# Mutating a nanobody against a BPSL0761 family protein

The starting design is a 118-residue nanobody whose three binding loops, CDR1 to CDR3, lie against a largely helical face of the target, a BPSL0761 family protein from the Pseudomonas syringae group. All structures and binding effects described here are computed, not measured.

Target: MRPPAEWRASTMTTAYERTRSVIETGGFLARISRDKTLPDRVREQARQLLRHYPTAEAVRLAGRCEAIRQVEV

Starting nanobody: QVQLVESGGGLVQAGGSLRLSCAASRSVFSILLMGWYRQAPGKQRELVADILESGNANYADSVKGRFTIARDNAKNTAYLQMNSLKPEDTAVYYCNAIILRGELLDLWGQGTQVTVSS

Backbone model:
Amino acid sequence: MRPPAEWRASTMTTAYERTRSVIETGGFLARISRDKTLPDRVREQARQLLRHYPTAEAVRLAGRCEAIRQVEV
Amino acid sequence: QVQLVESGGGLVQAGGSLRLSCAASRSVFSILLMGWYRQAPGKQRELVADILESGNANYADSVKGRFTIARDNAKNTAYLQMNSLKPEDTAVYYCNAIILRGELLDLWGQGTQVTVSS
């Protein structure tokens, strides 16, 4: 017996999933910025994107606000 | 000013173990990435392992299966457990942290000698 296809896919991103994605992206960009196997221009672009990146605390706060709005809908 | 405080190096026989620690001197920040690099005499500094806030870790091929990196976010501390040490692991090990504190900071520790005798 195979699981139903619909349980394997979400058609909507939850506020929790989005919050984790943003935090993980910051960490990923940091890792890219240090990866000497990548060209200088790629590493510098990652550093440039990070200059104004939100802190994990700020992202988590925004995610709580998003969750409240999703409930109201 | 944020500083990295390193500990745990030393001399050990081949096959032995050591545990390195690296702590940020102040808590307040997003530490995006923590890790260790190492540099042996006459060689370039190389990544050993790094770890994201989520616990997602990356390892150099030469240490996979022998080294484990972990992170305690509440203490802003990373740990490198080094098992099955080999003479070729002999190097100065440098802690690195990429921190977001109103600006992006790339911090390095002063280095800890690890020596593995055969």

Numbering is sequential along each chain, with no antibody scheme applied. The binder's Asp50, Leu52, Asn56 and Asn58, in CDR2, surround target Arg31. Its Asn96, Ile98 and Asp106, in CDR3, meet target Arg34. Nearby, binder Ser54 hydrogen-bonds to target Glu24, and binder Glu53 forms a salt bridge with target Arg60.

Every mutation is in the binder. Each mutant is built from and compared with the parent sequence, meaning the best design so far.

## Mutant 1

What happens with phenylalanine in place of Leu52, arginine in place of Asn56 and valine in place of Ile98?

Prediction: The mutant scores far below the parent sequence. It has no reliable modelled position, so its contacts are unknown. Leu52 and Asn56 normally engage target Arg31, and a bulky ring or another positive charge may fit poorly there.

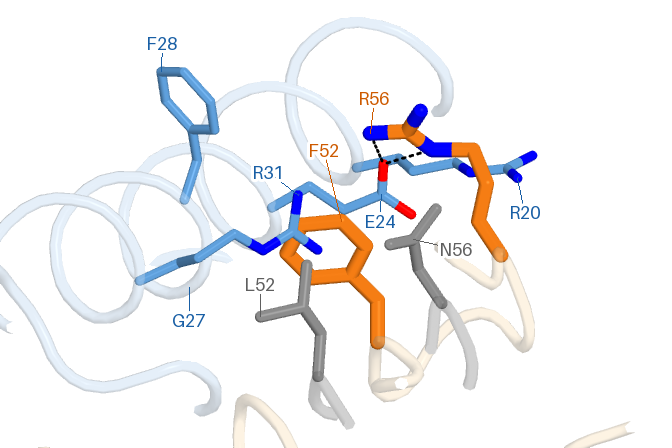
Phenylalanine in place of Leu52 and arginine in place of Asn56 near target Glu24, Gly27 and Arg31, with old side chains gray, new ones orange and target residues blue. Here and below, any dashes link polar atoms that lie close in one sampled model; the discussion ignores those that don't recur across predictions.

## Mutant 2

How does phenylalanine in place of Leu52 fare with serine in place of Asn58?

Prediction: Predicted affinity falls sharply. Again the binder cannot be placed with confidence. Leu52 lies against target Gly27, where the helix may leave little room for a ring, but Asn58 also contacts target Arg31, so either mutation could be responsible.

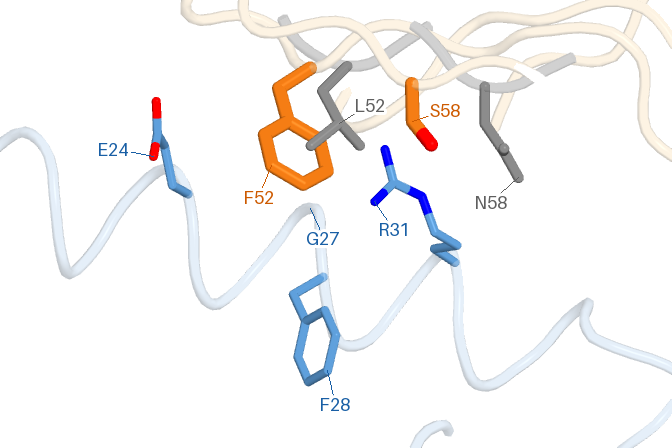
Phenylalanine in place of Leu52 and serine in place of Asn58, with target Gly27 and Arg31.

## Mutant 3

What about tyrosine in place of Asn58 and, in CDR3, phenylalanine in place of Leu104?

Prediction: This pair comes out behind in the prediction. Phe104 keeps the contact with target Leu50 and adds target Arg47, but Tyr58 only grazes target Arg31. The weakened Arg31 contact may outweigh the gain.

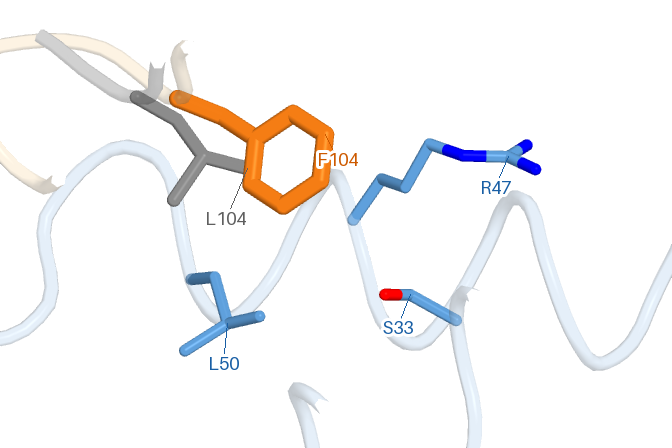
Phenylalanine in place of Leu104, with target Arg47 and Leu50.

## Mutant 4

What follows from proline in place of Leu52, serine in place of Asn56 and leucine in place of Ile98?

Prediction: The score is about level, and the parent sequence stays. Pro52 keeps target Arg31 but leaves Gly27, Ser56 retains only the backbone hydrogen bond to that arginine, and Leu98 keeps target Ala30 but leaves Arg34. Binder Ser54 also loses its bond to target Glu24. The contacts do not explain why these losses cost so little.

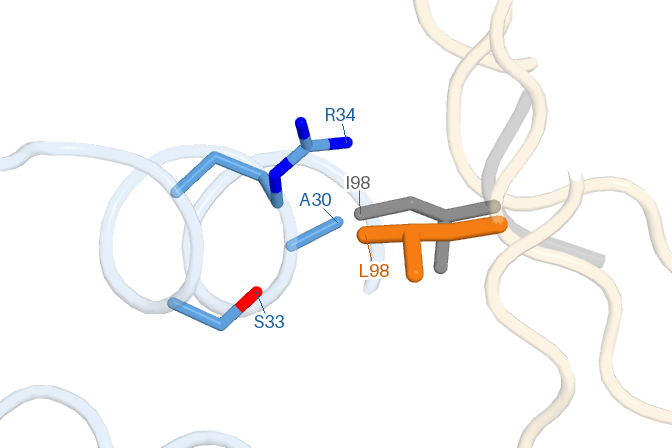
Leucine in place of Ile98, with target Ala30 and Arg34.

## Mutant 5

What is the effect of proline in place of Leu32, in CDR1, with valine in place of Ile51, in CDR2?

Prediction: Predicted affinity rises, and this mutant becomes the parent sequence. Leu32 rests on target Ala30 and Leu50, whereas Pro32 merely brushes target Ile23 and Gly27. Position 51 stays marginal to target Arg31. Elsewhere some packing is lost, but binder Glu53 and Ser54 gain backbone hydrogen bonds to target Glu24, and binder Leu100 reaches target Gly26. Proline restricts the backbone and may help reseat the loops, though neither mutation is tested alone.

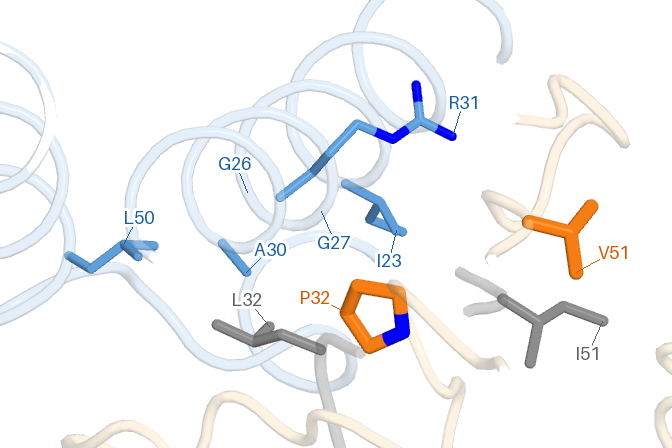
Proline in place of Leu32 and valine in place of Ile51, with target Ile23, Gly27, Ala30, Arg31 and Leu50.

## Mutant 6

What does alanine in place of Asn58 do by itself?

Prediction: It is far inferior by the score. No dependable binding arrangement emerges. This single mutation shows that the prediction relies on Asn58, probably because a methyl group cannot replace its amide against target Arg31.

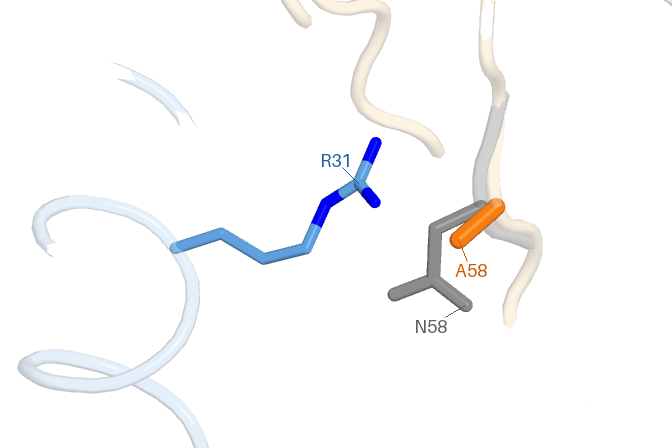
Alanine in place of Asn58 beside target Arg31, laid onto the parent's pose.

## Mutant 7

What comes of histidine in place of Ser54 and glutamine in place of Asn96?

Prediction: The mutant comes out far behind in the prediction. His54 touches target Arg20 and Glu24 and keeps the backbone hydrogen bond, but loses the one serine's hydroxyl makes to Glu24. The longer Gln96 loses the bond to target Arg34. Both sites appear to prefer short polar side chains.

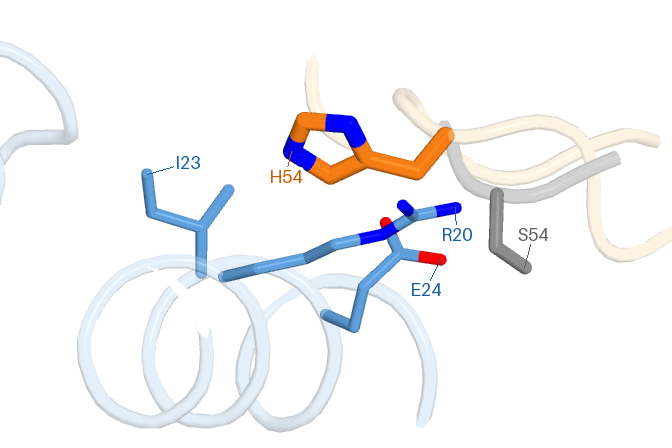
Histidine in place of Ser54, with target Arg20 and Glu24.

## Mutant 8

How does the binder respond to alanine in place of Leu33, in CDR1, and leucine in place of Asn96?

Prediction: Computed affinity drops steeply. The binder's placement becomes uncertain. Alanine offers less surface than Leu33 lays against target Ala30 and Arg31, and a leucine side chain cannot hydrogen-bond to target Arg34. Both losses may contribute.

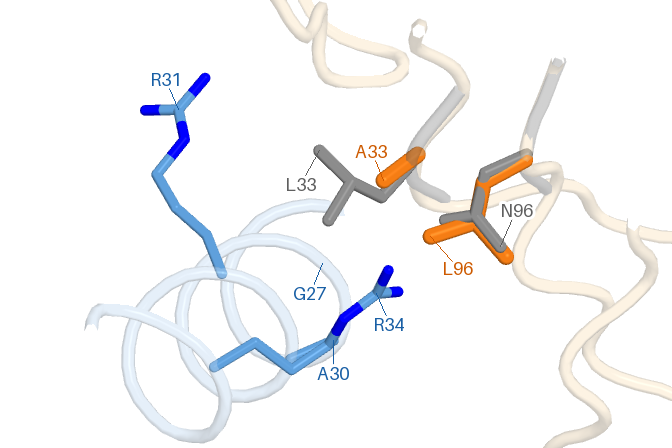
Alanine in place of Leu33 and leucine in place of Asn96 near target Ala30, Arg31 and Arg34, laid onto the parent's pose.

## Mutant 9

What does glycine in place of Arg101, in CDR3, do by itself?

Prediction: It scores above the parent sequence and replaces it. Arg101 contacts target Thr55 and forms a salt bridge with target Glu57, while Gly101 only skims the target's Tyr53–Thr55 loop. Binder Ile98 regains target Arg34. Glycine's small size and flexibility may let CDR3 settle in a way worth more than the salt bridge.

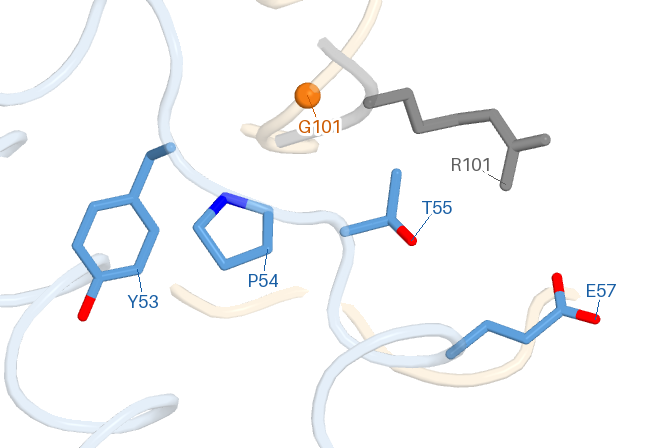
Glycine in place of Arg101, with target Tyr53, Pro54, Thr55 and Glu57.

## Mutant 10

What happens with proline in place of Leu52, serine in place of Asn56 and arginine in place of Gly101?

Prediction: Predicted affinity falls. The binder shifts, and the restored Arg101 finds no lasting partner. Pro52 gives up target Glu24 and Gly27, Ser56 keeps only the backbone bond to target Arg31, and binder Glu53 loses target Arg60. Since the same CDR2 mutations are tolerated in mutant 4, undoing the glycine is a plausible cause.

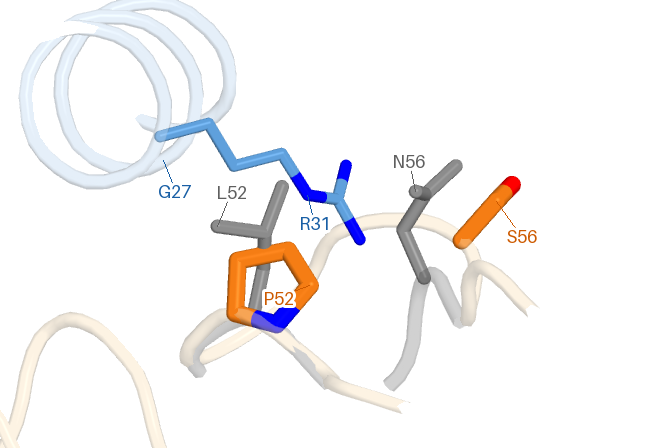
Proline in place of Leu52 and serine in place of Asn56 near target Gly27 and Arg31, with the old binder laid onto the new pose.

## Mutant 11

What about leucine in place of Phe29, alanine in place of Leu33 and aspartate in place of Ala57?

Prediction: The combination is inferior by the score. In CDR1, position 29 trades target Glu57 for Thr55, and Ala33 loses target Arg31 and scarcely reaches Ala30. In CDR2, Asp57 remains peripheral to target Arg31. Binder Tyr37 and Glu53 lose their links to target Arg34 and Arg60, respectively. Shrinking Leu33 may loosen the center of the interface.

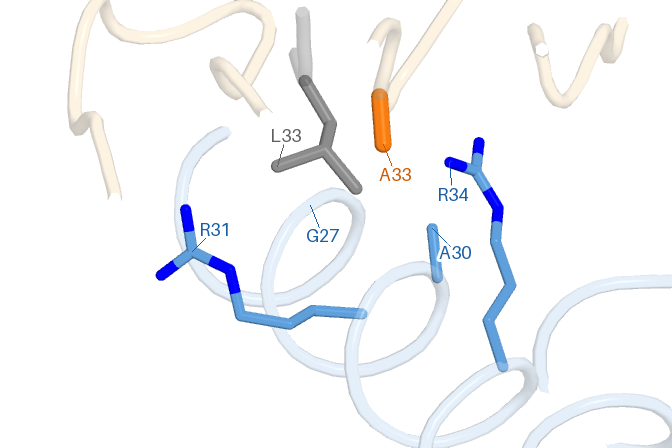
Alanine in place of Leu33, with target Ala30 and Arg31.

## Mutant 12

What follows from lysine in place of Ser30, serine in place of Asp50 and glutamine in place of Asn58?

Prediction: This mutant scores far below its parent. Its orientation on the target is unresolved. Ser50 cannot make aspartate's salt bridge to target Arg31, Gln58 lengthens a sensitive side chain, and Lys30 may bring positive charge near target Arg60. Their effects cannot be separated.

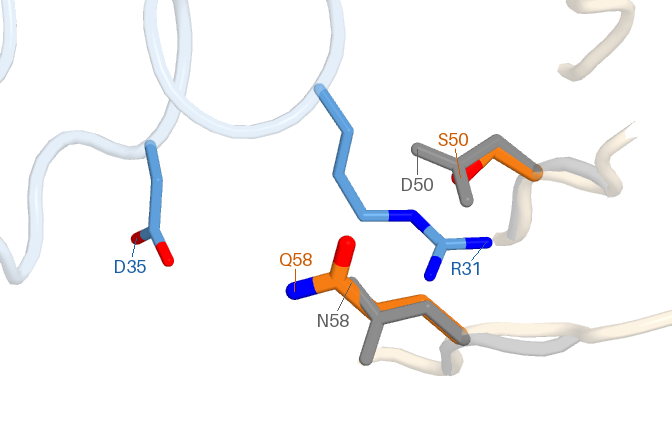
Glutamine in place of Asn58 and serine in place of Asp50 near target Arg31, laid onto the parent's pose.

## Mutant 13

How do glycine in place of Asn96 and threonine in place of Asp106 fare?

Prediction: Expected affinity falls a long way. No trustworthy complex is obtained. The mutations remove the groups that give target Arg34 a hydrogen bond and a salt bridge, probably leaving its charge poorly satisfied.

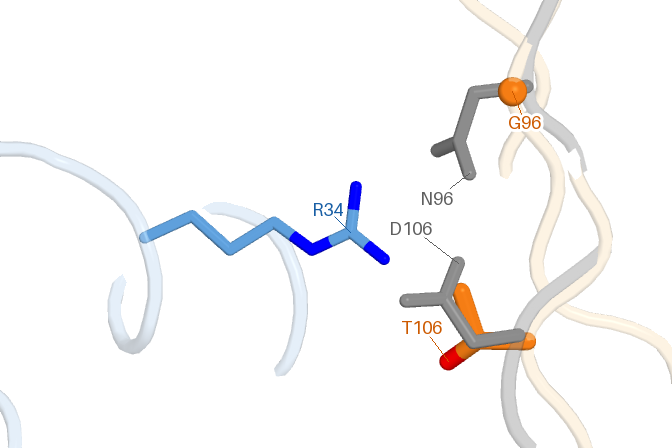
Threonine in place of Asp106 and glycine in place of Asn96 near target Arg34, laid onto the parent's pose.

## Mutant 14

What is the effect of isoleucine in place of both Val28, in CDR1, and Leu104?

Prediction: The score is essentially unchanged, so the parent sequence is kept. Position 28 stays off the target. Ile104 meets target Leu50, which Leu104 no longer reaches in this parent, but that hydrophobic contact brings no evident benefit here.

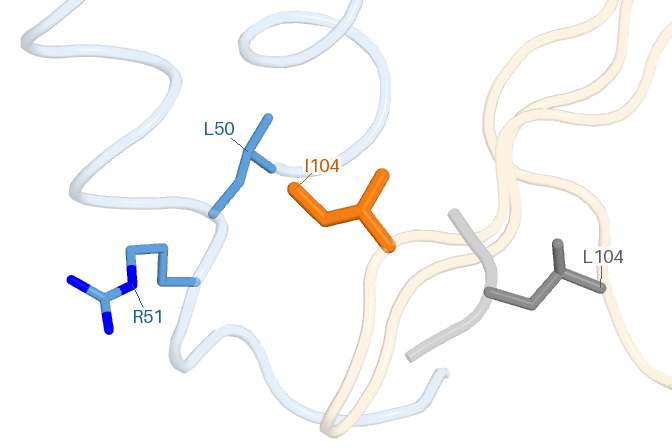
Isoleucine in place of Leu104 near target Leu50 and Arg51, with the old binder laid onto the new pose.

## Mutant 15

What if alanine in place of Asn58 accompanies isoleucine in place of Leu104?

Prediction: The pair comes out far behind in the prediction. The binder has no convincing placement. Ala58 does the same alone, while Ile104 is tolerated in mutant 14, so losing asparagine beside target Arg31 is the likely cause.

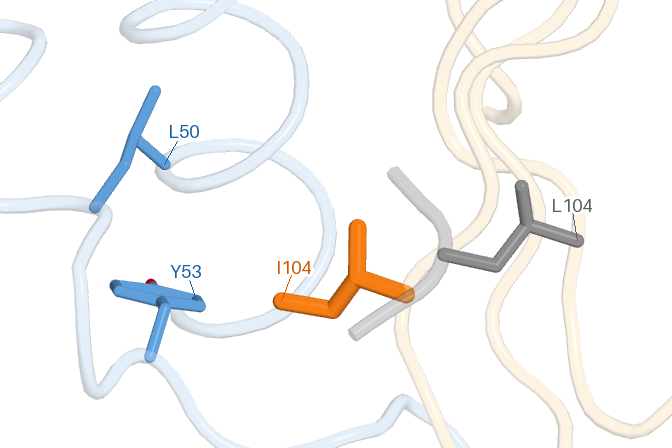
Isoleucine in place of Leu104 near target Leu50 and Tyr53, laid onto the parent's pose.

## Mutant 16

What comes of phenylalanine in place of Ile31, in CDR1, with isoleucine in place of both Val51 and Leu104?

Prediction: The mutant is superior by the score and becomes the parent sequence. Ile104 again meets target Leu50. Binder position 31 makes no persistent contact before or after, and the restored Ile51, like valine, only grazes target Arg31. Because mutant 14 has Ile104 without a gain, the contacts do not fully explain this result; the other mutations may influence loop shape.

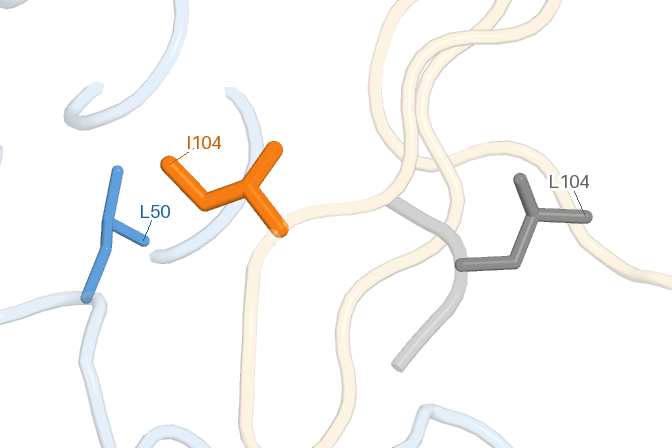
Isoleucine in place of Leu104 beside target Leu50, with the old binder laid onto the new pose.

## Mutant 17

What happens with lysine in place of Ser54 and serine in place of Gly101?

Prediction: Predicted affinity falls heavily. The model cannot settle on a binding position. Lysine complements target Glu24 in charge but may be too long to reproduce serine's hydrogen bonding. Ser101 could also constrain CDR3 beside the target's Tyr53–Thr55 loop.

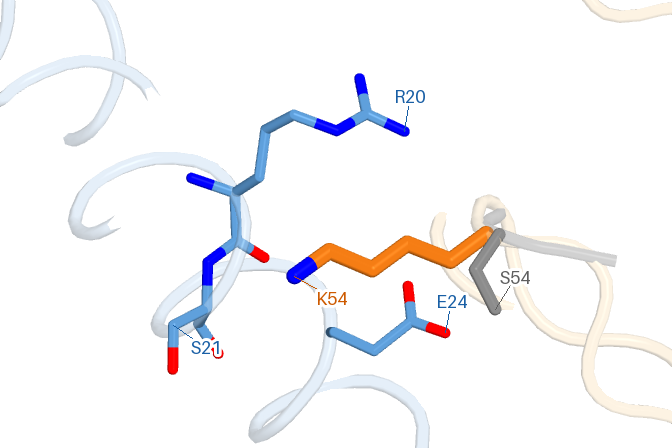
Lysine in place of Ser54 near target Arg20 and Glu24, laid onto the parent's pose.

## Mutant 18

What about glutamate in place of Asp50 and, in CDR3, phenylalanine in place of Gly102?

Prediction: The mutant is greatly inferior by the score. Glu50 keeps the salt bridge to target Arg31 but no longer nestles against it. Phe102 loses glycine's backbone-to-backbone hydrogen bond with target Tyr53. The binder shifts, and its Leu52 leaves target Glu24 and Phe28. Added bulk at either site may displace it.

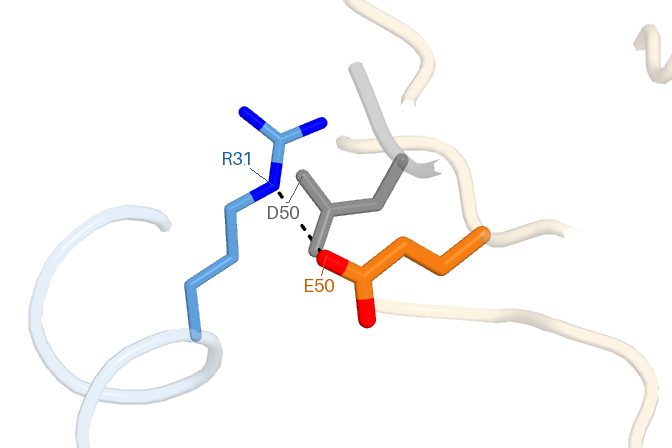
Glutamate in place of Asp50, with target Arg31.

## Mutant 19

What follows from tryptophan in place of Asn58, tyrosine in place of Ile98 and methionine in place of Gly101?

Prediction: The mutant scores well below the parent sequence, by a large margin. Tyr98 adds contact with target Ala30 and a hydrogen bond to Arg34, but Trp58 hardly reaches target Arg31 and Met101 only brushes target Thr55. Binder Gly102 loses its bond to target Tyr53, and binder Leu100 leaves target Leu50. These losses probably outweigh what tyrosine adds.

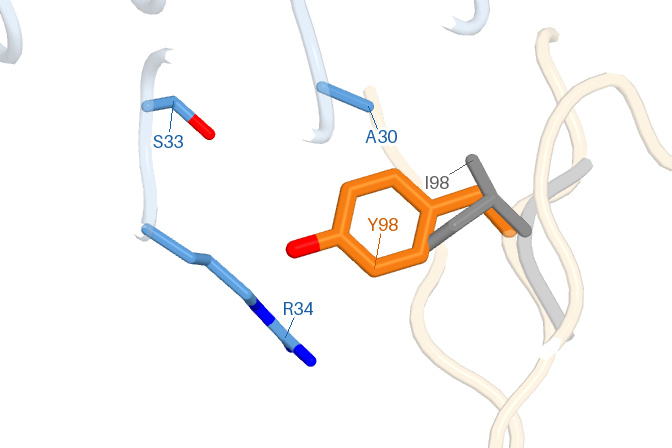
Tyrosine in place of Ile98, with target Ala30 and Arg34.

## The resulting design

Mutant 16 is the best overall and comes out far ahead of the start in the prediction, with moderate confidence in its modelled interface. It carries proline in place of Leu32, glycine in place of Arg101, phenylalanine in place of Ile31 and isoleucine in place of Leu104. Position 51 is back to isoleucine.

Final nanobody: QVQLVESGGGLVQAGGSLRLSCAASRSVFSFPLMGWYRQAPGKQRELVADILESGNANYADSVKGRFTIARDNAKNTAYLQMNSLKPEDTAVYYCNAIILGGEILDLWGQGTQVTVSS

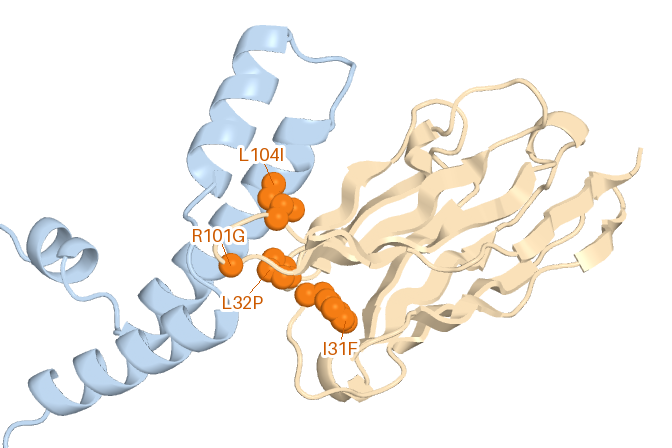
The final complex, with the target pale blue, the binder pale orange and side chains that differ from the start as orange spheres.

## What this target wants from a binder

The predictions favor close-fitting partners for two helical arginines. Target Arg31 takes the binder's acidic Asp50, the amides of Asn56 and Asn58, and the hydrophobic Leu33 and Leu52. Target Arg34 takes binder Asp106, hydrogen bonds from Asn96 and framework Tyr37, and nonpolar contact from Ile98.

Around this core, they favor the binder's small hydroxyl at Ser54 for target Glu24, acidic Glu53 for target Arg60, and aliphatic Leu100 and Ile104 for target Leu50. Binder Pro32 sits by target Ile23, and glycines at binder positions 101 and 102 suit the target's Tyr53 loop.

Above all, the predictions argue against replacing binder Asn58. Mutants that shrink Leu33, put phenylalanine at 52, enlarge Ser54 or either glycine, or alter Asp50, Asn96 or Asp106 also score lower, although those mutations come only in combinations. An extra contact, even a salt bridge, does not guarantee higher predicted affinity.